The starting design is a nanobody set against a largely helical target, a DUF1492 domain-containing protein from Selenomonas.

Target sequence: MATNVSAVISNMPKSPSPNNQKMESIIVRLADTEAEINADIDRLVTLKLEIMNTIWQVEDAKACAVLERRYHSFKSWEEIAAELNVSVRWVHKIHGKALEDVEKFLKKDREMH

Starting nanobody: QVKLEESGGGLVQAGGSLRLSCAASGRTLSMNVGGWFRQTPGKERELVAAIHMKLPRTHYADSVKGRFTISRDNAKSTVYLQMNSLKPEDTAVYYCAAIFEGSSEVYWGPGTQVTVSS

Structure prediction before any mutation:
Amino acid sequence: MATNVSAVISNMPKSPSPNNQKMESIIVRLADTEAEINADIDRLVTLKLEIMNTIWQVEDAKACAVLERRYHSFKSWEEIAAELNVSVRWVHKIHGKALEDVEKFLKKDREMH
Amino acid sequence: QVKLEESGGGLVQAGGSLRLSCAASGRTLSMNVGGWFRQTPGKERELVAAIHMKLPRTHYADSVKGRFTISRDNAKSTVYLQMNSLKPEDTAVYYCAAIFEGSSEVYWGPGTQVTVSS
Repeated sequence: MATNVSAVISNMPKSPSPNNQKMESIIVRLADTEAEINADIDRLVTLKLEIMNTIWQVEDAKACAVLERRYHSFKSWEEIAAELNVSVRWVHKIHGKALEDVEKFLKKDREMH
Repeated sequence: QVKLEESGGGLVQAGGSLRLSCAASGRTLSMNVGGWFRQTPGKERELVAAIHMKLPRTHYADSVKGRFTISRDNAKSTVYLQMNSLKPEDTAVYYCAAIFEGSSEVYWGPGTQVTVSS
């Protein structure tokens, strides 16, 4: 069976950038359990705090705001741009930088364990 | 062993205020993220507010923005939730949750009842 999580995420336009696709995949894996099955609400609740913990390692406040709206609140790029009063192009640019910061955090966390 | 313990819950009139506290105890590393969730019978537990223990980052549910304030005291390993302008809809069991340094695991307190009467 095809993964329903990938289908839900894929309904949104994907960035063509290879770096953004790799980094977006990392964040999607963190959220996969949240969207995968409706039946495990306690696990989904726990993941919301874990996702927030990961996003907040990004020092840039606007980058955090983009990641939070995208991956915690599930907003479209257009909604994020409107809420932040910036262009969609700017949102994509900040998103790419934000994913690089998340990758550094995830690598550091794995090395500590 | 790490323990989280909530205090400050109780019965309050609509329009009133309460302040919840969540203290971490045990031999633990520092808290990275603290948060408050709430749950009413028959509904899923929802995130109310979260705070980063070092960076100036907070998050609030839309239903509590402008009325609730999350804060922290790192020296006491404590997270607070100031709840103002309380409504009957805020009636719930409030749970403290935290992620500690060196772990990805979420720890939970046992919960404290908040009841807002009209």

Residues are numbered sequentially along each chain, without an antibody numbering scheme. Every structure here is modelled, and gains or losses in binding are judged by computation rather than measurement.

The binder lies along one target helix. Its framework residues Phe37, Arg45 and Trp108 cover target Val45, while Ile99 and Val106 of CDR3 rest on target Leu49 and Glu50. Further along, Val33 of CDR1 and Ala50, His52, Arg57 and His59 of CDR2 surround target Trp56. This design is the first reference, the design on which mutations are made and against which they are compared.

## Trial 1: positions 32, 52 and 59

For glutamine in place of Asn32, serine in place of His52 and leucine in place of His59, the prediction is that binding goes up. The longer amide at 32 forms a hydrogen bond with target Asn53, and Ser52 still touches target Trp56. Leu59 gives up a hydrogen bond to target Glu68 but keeps its contacts with Met52, Trp56 and His72, a largely nonpolar patch that plausibly suits it. The three mutations share the credit and enter the reference together.

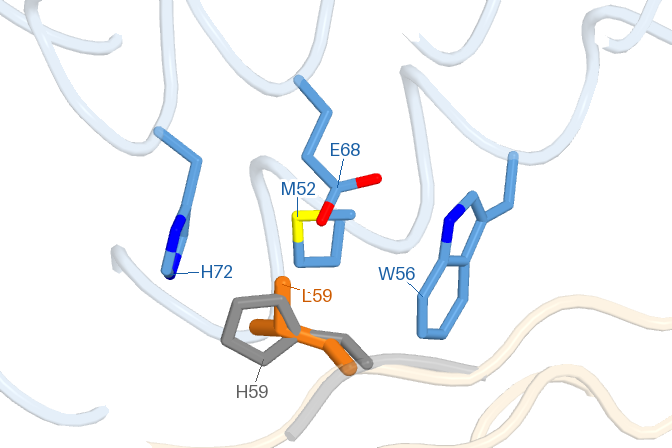
Leucine (orange) in place of His59 (gray), with target Met52, Trp56, Glu68 and His72 (blue). Each close-up shows one of several predicted models, with close polar atoms joined by dashes; the text follows the consensus of the predictions, so the two can differ.

## Trial 2: positions 59 and 99

Introducing threonine in place of Leu59 and valine in place of Ile99 lowers the predicted affinity. Thr59 retains target Trp56 but loses Met52 and His72, and Val99 loses target Glu50. Both side chains are shorter, which probably leaves the interface less well filled. The reference stands.

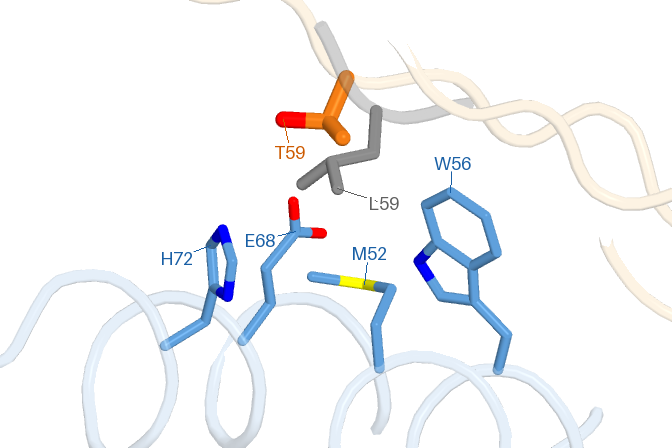
Threonine in place of Leu59, with target Met52, Trp56, Glu68 and His72.

## Trial 3: positions 34 and 105

According to the model, alanine in place of Gly34 and proline in place of Glu105 likely have no effect on binding. Position 34 only grazes target Leu49 with either residue, and position 105 makes no lasting contact. Neither mutation is kept.

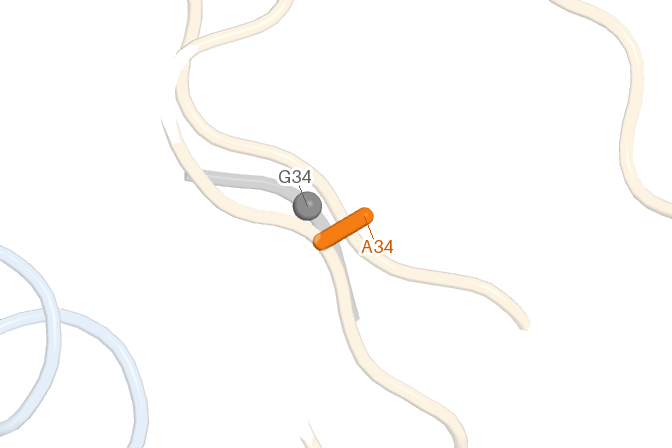
Alanine in place of Gly34, with no target residue near enough to draw.

## Trial 4: positions 50, 55 and 59

Tyrosine in place of Ala50, aspartate in place of Leu55 and glycine in place of Leu59 put the variant far below the reference in computed binding. No reliable complex emerges, so explanations rest on the earlier structure. Tyrosine may crowd target Trp56, aspartate brings negative charge near target Glu59, and glycine removes a side chain that covers target Met52 and His72. All three are discarded.

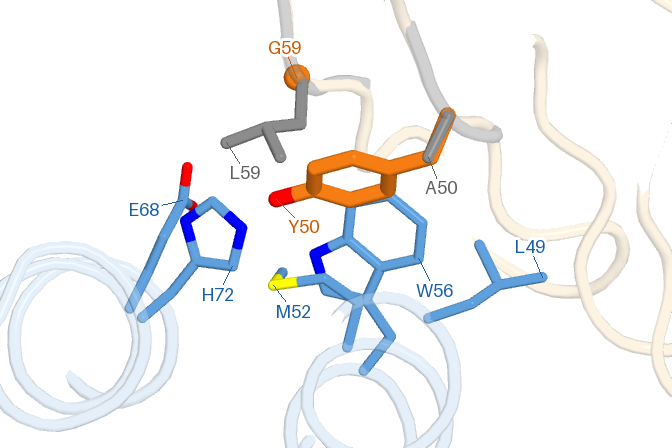
Tyrosine in place of Ala50 and glycine in place of Leu59, laid onto the earlier pose, with target Leu49, Met52, Trp56, Glu68 and His72.

## Trial 5: positions 32, 55 and 59

With asparagine in place of Gln32, arginine in place of Leu55 and histidine in place of Leu59, the nanobody is expected to be an equivalent binder. The hydrogen bond to target Asn53 disappears, while Arg55 makes one to the backbone of target Gln57, so loss and gain may cancel. His59 covers the same patch as leucine. The reference is unchanged.

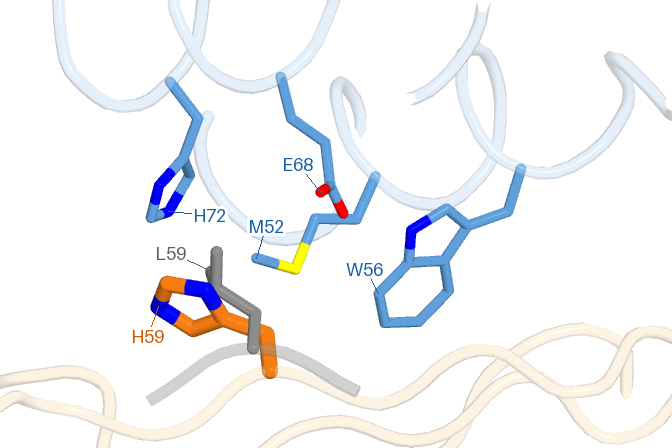
Histidine in place of Leu59, with target Met52, Trp56, Glu68 and His72.

## Trial 6: positions 32 and 58

Given arginine in place of Gln32 and tryptophan in place of Thr58, the modelled grip is no tighter or looser than before. Arg32 exchanges the hydrogen bond to target Asn53 for contact with Phe105 and a salt bridge to Asp109, apparently an even trade. Trp58, for all its bulk, only brushes the target. Neither is adopted.

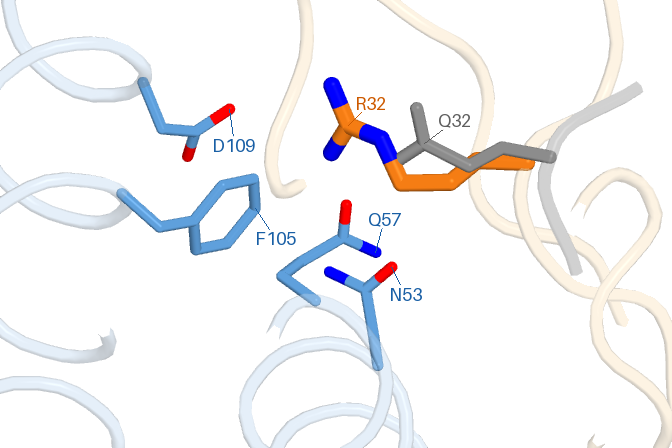
Arginine in place of Gln32, with target Asn53, Gln57, Phe105 and Asp109.

## Trial 7: positions 35 and 52

The forecast for arginine in place of Gly35 and glycine in place of Ser52 is that binding falls sharply. The model cannot place this variant with confidence. Gly35 has no steady target contact, but a long, charged side chain there may disturb the binder's own packing, while Gly52 removes a side chain from beside target Trp56. Both are dropped.

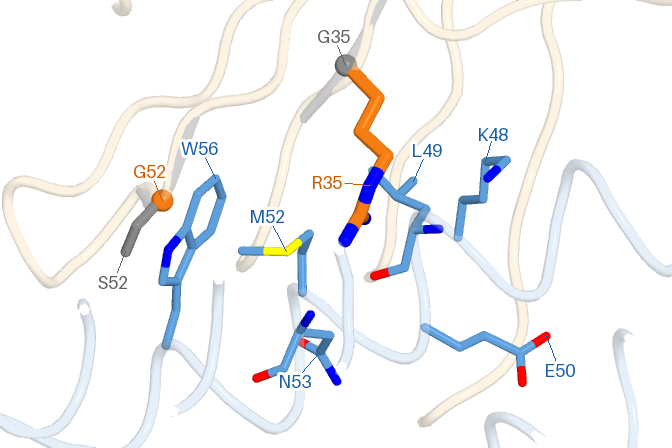
Arginine in place of Gly35 and glycine in place of Ser52, laid onto the earlier pose, with target residues including Leu49, Met52, Asn53 and Trp56.

## Trial 8: positions 32, 98 and 99

Introducing tryptophan in place of Gln32, leucine in place of Ala98 and asparagine in place of Ile99 greatly lowers the predicted affinity. Again the binding geometry is uncertain. Asparagine would set a polar amide against nonpolar target Leu49, and the other two mutations add bulk, so any of them could be responsible. The reference holds.

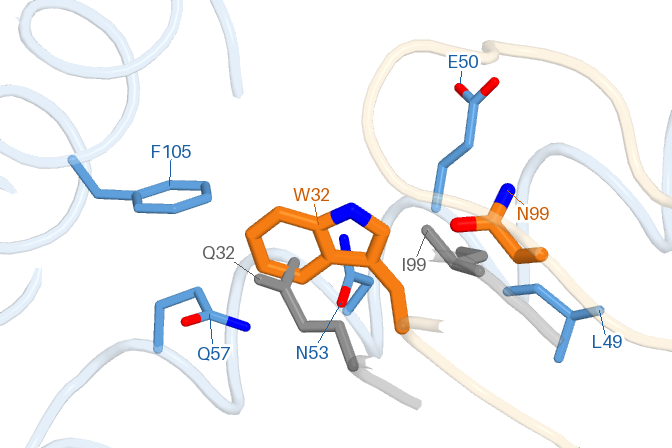
Tryptophan in place of Gln32 and asparagine in place of Ile99, with target Leu49, Glu50, Asn53, Gln57 and Phe105.

## Trial 9: positions 32 and 99

The model suggests that lysine in place of Gln32 and threonine in place of Ile99 diminish binding. Lys32 leaves target Asn53 for a salt bridge with Glu50, and Thr99 keeps only target Leu49. The binder shifts: Leu55 gains target Trp56, but Val33, Arg45 and Ala50 lose target Leu49, Val45 and Trp56, respectively. The new ion pair seemingly cannot repay the lost packing, and the variant is set aside.

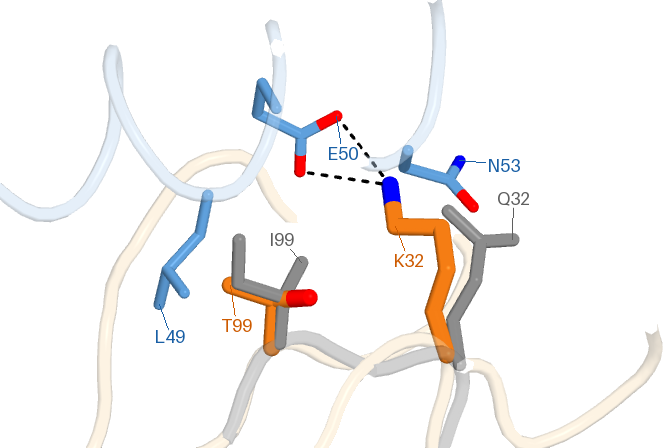
Threonine in place of Ile99 and lysine in place of Gln32, the old binder laid onto the new pose, with target Leu49, Glu50 and Asn53.

## Trial 10: positions 33 and 51

Alanine in place of Val33 and leucine in place of Ile51 leave computed binding below that of the reference. Ala33 keeps target Asn53 but loses Leu49 and Trp56, and its methyl group offers no polar interaction in return. Position 51 stays marginal to the interface. Binder Glu44 also comes near target Asp42, a possible repulsion. Neither mutation is retained.

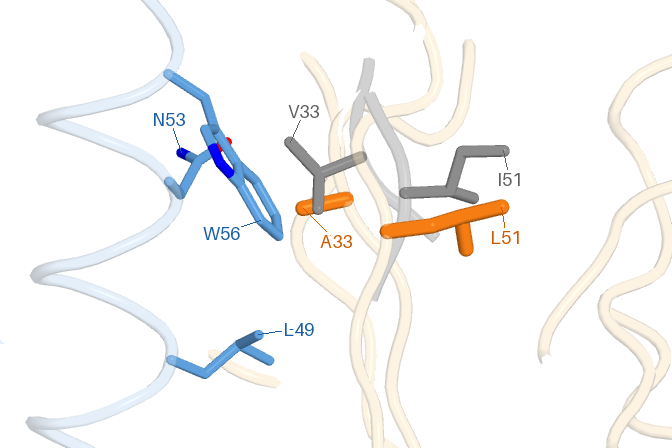
Alanine in place of Val33 and leucine in place of Ile51, with target Leu49, Asn53 and Trp56.

## Trial 11: positions 50, 57 and 104

With asparagine in place of Ala50, histidine in place of Arg57 and threonine in place of Ser104, the nanobody is predicted to be an inferior binder. His57 touches target Trp56 and Cys64 but lacks arginine's hydrogen bonds to the backbone of Val58 and Glu59. Asn50 presses a larger, polar group against target Trp56, Thr104 remains peripheral, and binder Val106 loses target Glu50. The cost cannot be assigned to one mutation, and none is kept.

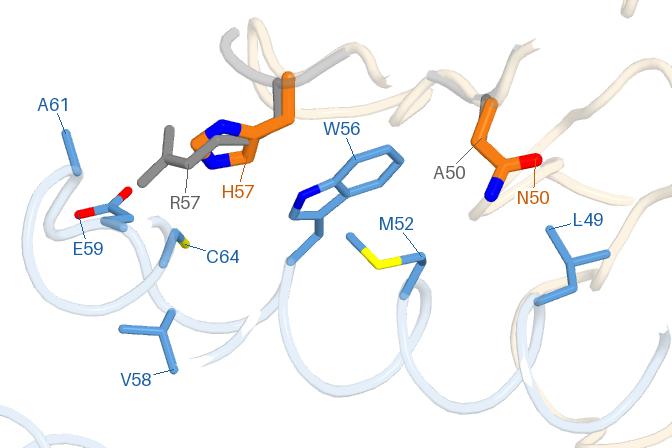
Histidine in place of Arg57 and asparagine in place of Ala50, with target residues including Trp56, Val58, Glu59 and Cys64.

## Trial 12: positions 32 and 55

With arginine in place of Gln32 and tyrosine in place of Leu55, the modelled grip is tighter than before. Arg32 leaves target Asn53 to lie against Gln57 and Phe105. The broad ring of Tyr55 rests on target Trp56 and Glu59, which leucine only skims, and binder Arg57 adds a hydrogen bond to the Trp56 backbone. The level result with Arg32 in trial 6 points toward tyrosine, although neither mutation is tested alone. Both join the reference.

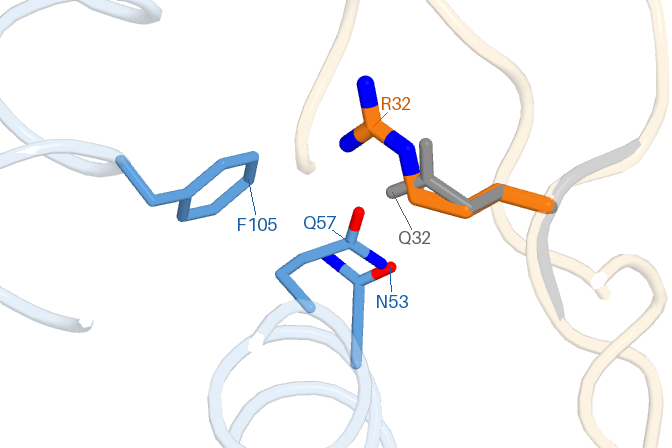
Arginine in place of Gln32, the old binder laid onto the new pose, with target Asn53, Gln57 and Phe105.

## Trial 13: positions 57, 59 and 97

For tyrosine in place of Arg57, phenylalanine in place of Leu59 and tryptophan in place of Ala97, the computed call is that binding stays flat. Tyr57 keeps the backbone hydrogen bonds to target Val58 and Glu59, loses that to Trp56 and gains contact with Ala61. Phe59 covers much the same patch as leucine, and Trp97 reaches target Leu49. Binder Arg32, Val33 and Tyr55 each lose a contact, perhaps offsetting the gains. The reference stays.

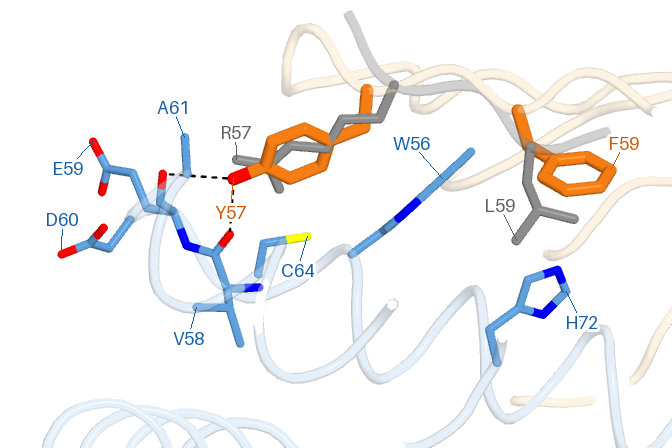
Tyrosine in place of Arg57 and phenylalanine in place of Leu59, with target residues including Trp56, Val58, Glu59, Ala61 and His72.

## Trial 14: positions 52 and 57

Introducing leucine in place of Ser52 and tyrosine in place of Arg57 sharply lowers the predicted affinity and leaves no dependable model of the complex. Since Tyr57 is tolerated in trial 13, suspicion falls on Leu52 or on the pairing. A branched side chain may fit poorly between the tyrosine and target Trp56. Both are rejected.

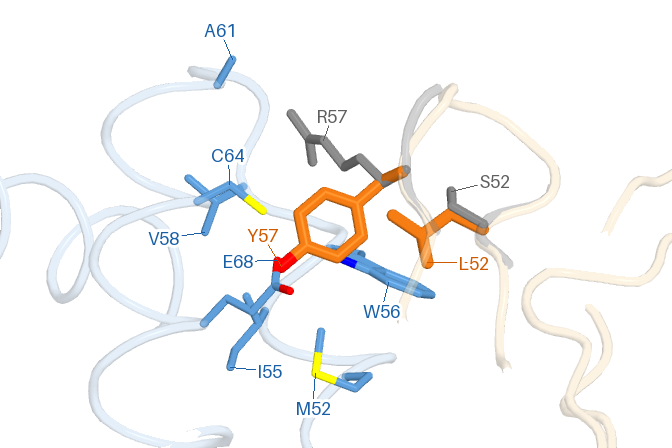
Tyrosine in place of Arg57 and leucine in place of Ser52, laid onto the earlier pose, with target residues including Met52, Trp56, Val58 and Cys64.

## Trial 15: positions 33 and 57

By the model's account, serine in place of Val33 and histidine in place of Arg57 likely enhance binding. Ser33 gives up target Leu49 and Trp56 but forms a hydrogen bond with Asn53, which the alanine side chain of trial 10 cannot do. His57 loses the bond to the target Trp56 backbone and gains contact with Ala61. Unlike in trial 11, it also holds the backbone of Val58 and Glu59, so its value seems to depend on its neighbours. Binder Tyr55 moves from target Trp56 to Val58. The pair is carried forward.

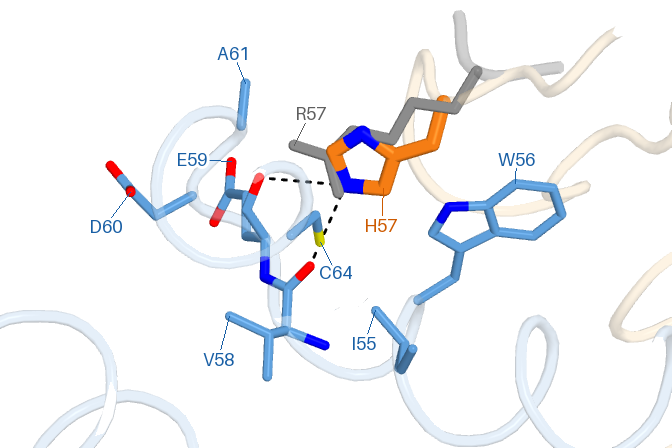
Histidine in place of Arg57, with target residues including Trp56, Val58, Glu59, Ala61 and Cys64.

## Trial 16: positions 50, 104 and 105

Tyrosine in place of Ala50, histidine in place of Ser104 and histidine in place of Glu105 put predicted binding far below the reference. No convincing docked arrangement is found. Tyr50 is shared with trial 4, strengthening the inference that a large ring has no room beside target Trp56. The histidines may contribute too, since Glu105 now touches target Ile37. None is taken up.

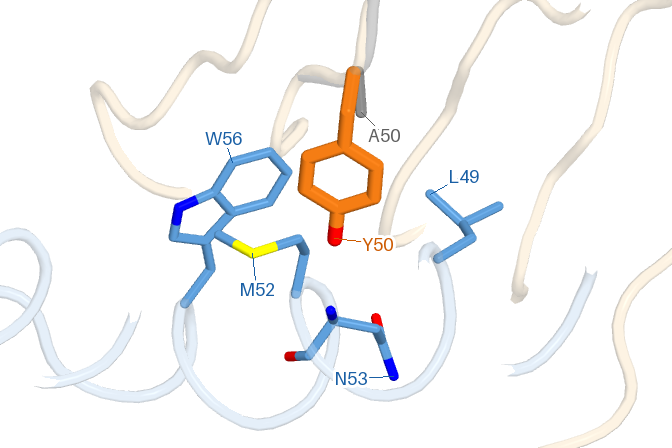
Tyrosine in place of Ala50, laid onto the earlier pose, with target Leu49, Met52, Asn53 and Trp56.

## Trial 17: positions 32, 57 and 105

With asparagine in place of Arg32, arginine in place of His57 and proline in place of Glu105, the nanobody is expected to bind equally well. Asn32 loses the salt bridge that Arg32 makes with target Asp109 in this reference. In possible compensation, Arg57 regains the target Trp56 backbone, the backbone of binder Gly102 bonds to target Asn53, and binder Ser103 takes over contact with target Phe105. Pro105 still touches target Ile37. The reference remains.

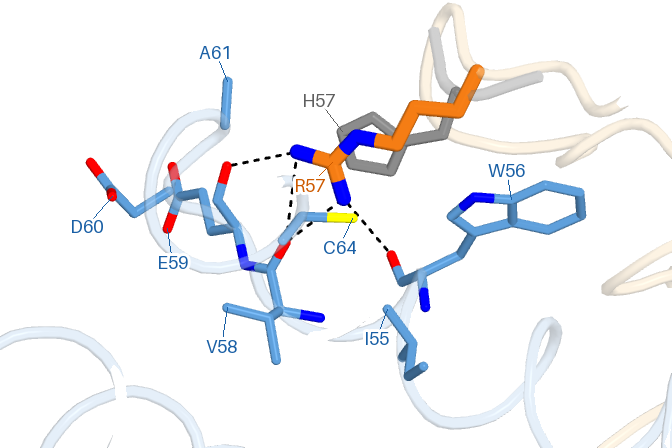
Arginine in place of His57, with target residues including Trp56, Val58, Glu59, Ala61 and Cys64.

## Trial 18: positions 55 and 102

With glutamate in place of Tyr55 and aspartate in place of Gly102, the modelled grip is far looser than before. Glu55 abandons target Gln57, Val58 and Glu59, plausibly repelled by this acidic loop. Binder His57 also loses target Ala61 and its backbone hydrogen bonds. A bond from the Asp102 backbone to target His113 does not appear to compensate, and neither mutation is kept.

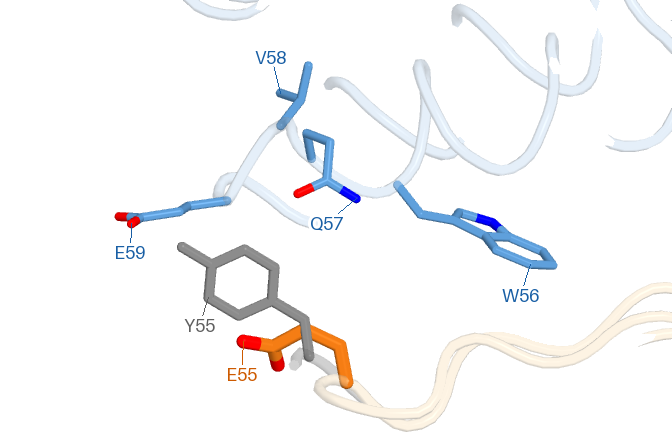
Glutamate in place of Tyr55, with target Trp56, Gln57, Val58 and Glu59.

## What the target asks of a binder

The best design comes from trial 15 and carries Arg32, Ser33, Ser52, Tyr55, His57 and Leu59. It is predicted to bind far better than the start, with moderate confidence in the modelled interface.

Final nanobody: QVKLEESGGGLVQAGGSLRLSCAASGRTLSMRSGGWFRQTPGKERELVAAISMKYPHTLYADSVKGRFTISRDNAKSTVYLQMNSLKPEDTAVYYCAAIFEGSSEVYWGPGTQVTVSS

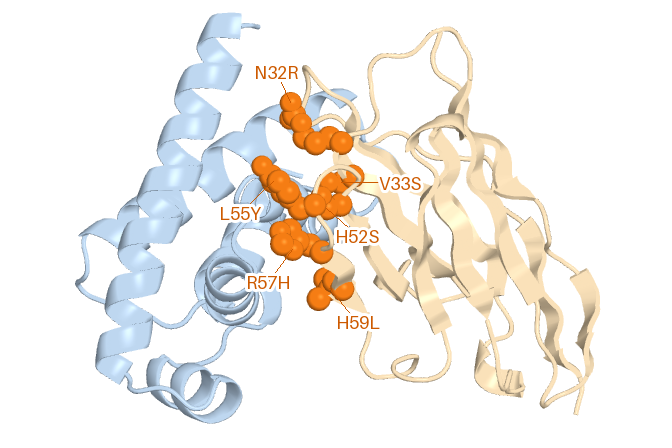
The final complex, with the target pale blue, the binder pale orange and side chains that differ from the start as orange spheres.

The predictions favor nonpolar cover along the target helix, with binder Phe37 and Trp108 over target Val45 and Ile99 over Leu49. Around target Trp56 they favor small side chains at binder positions 50 and 52, here alanine and serine, and a larger one at 59, whether leucine, histidine or phenylalanine.

Toward the edges, they favor serine at binder position 33 to bond with target Asn53, and tyrosine at 55 against the loop that follows Trp56. Position 57 suits a side chain that both packs and donates hydrogen bonds to that loop's backbone, as histidine, arginine and tyrosine can. Position 32 is more permissive, accepting arginine, glutamine or asparagine.

As inferences from combined mutations, the predictions argue against acidic residues at 55, bulk at 35 or 50, glycine or leucine at 52, and smaller or more polar replacements for Leu59 and Ile99 that surrender their packing.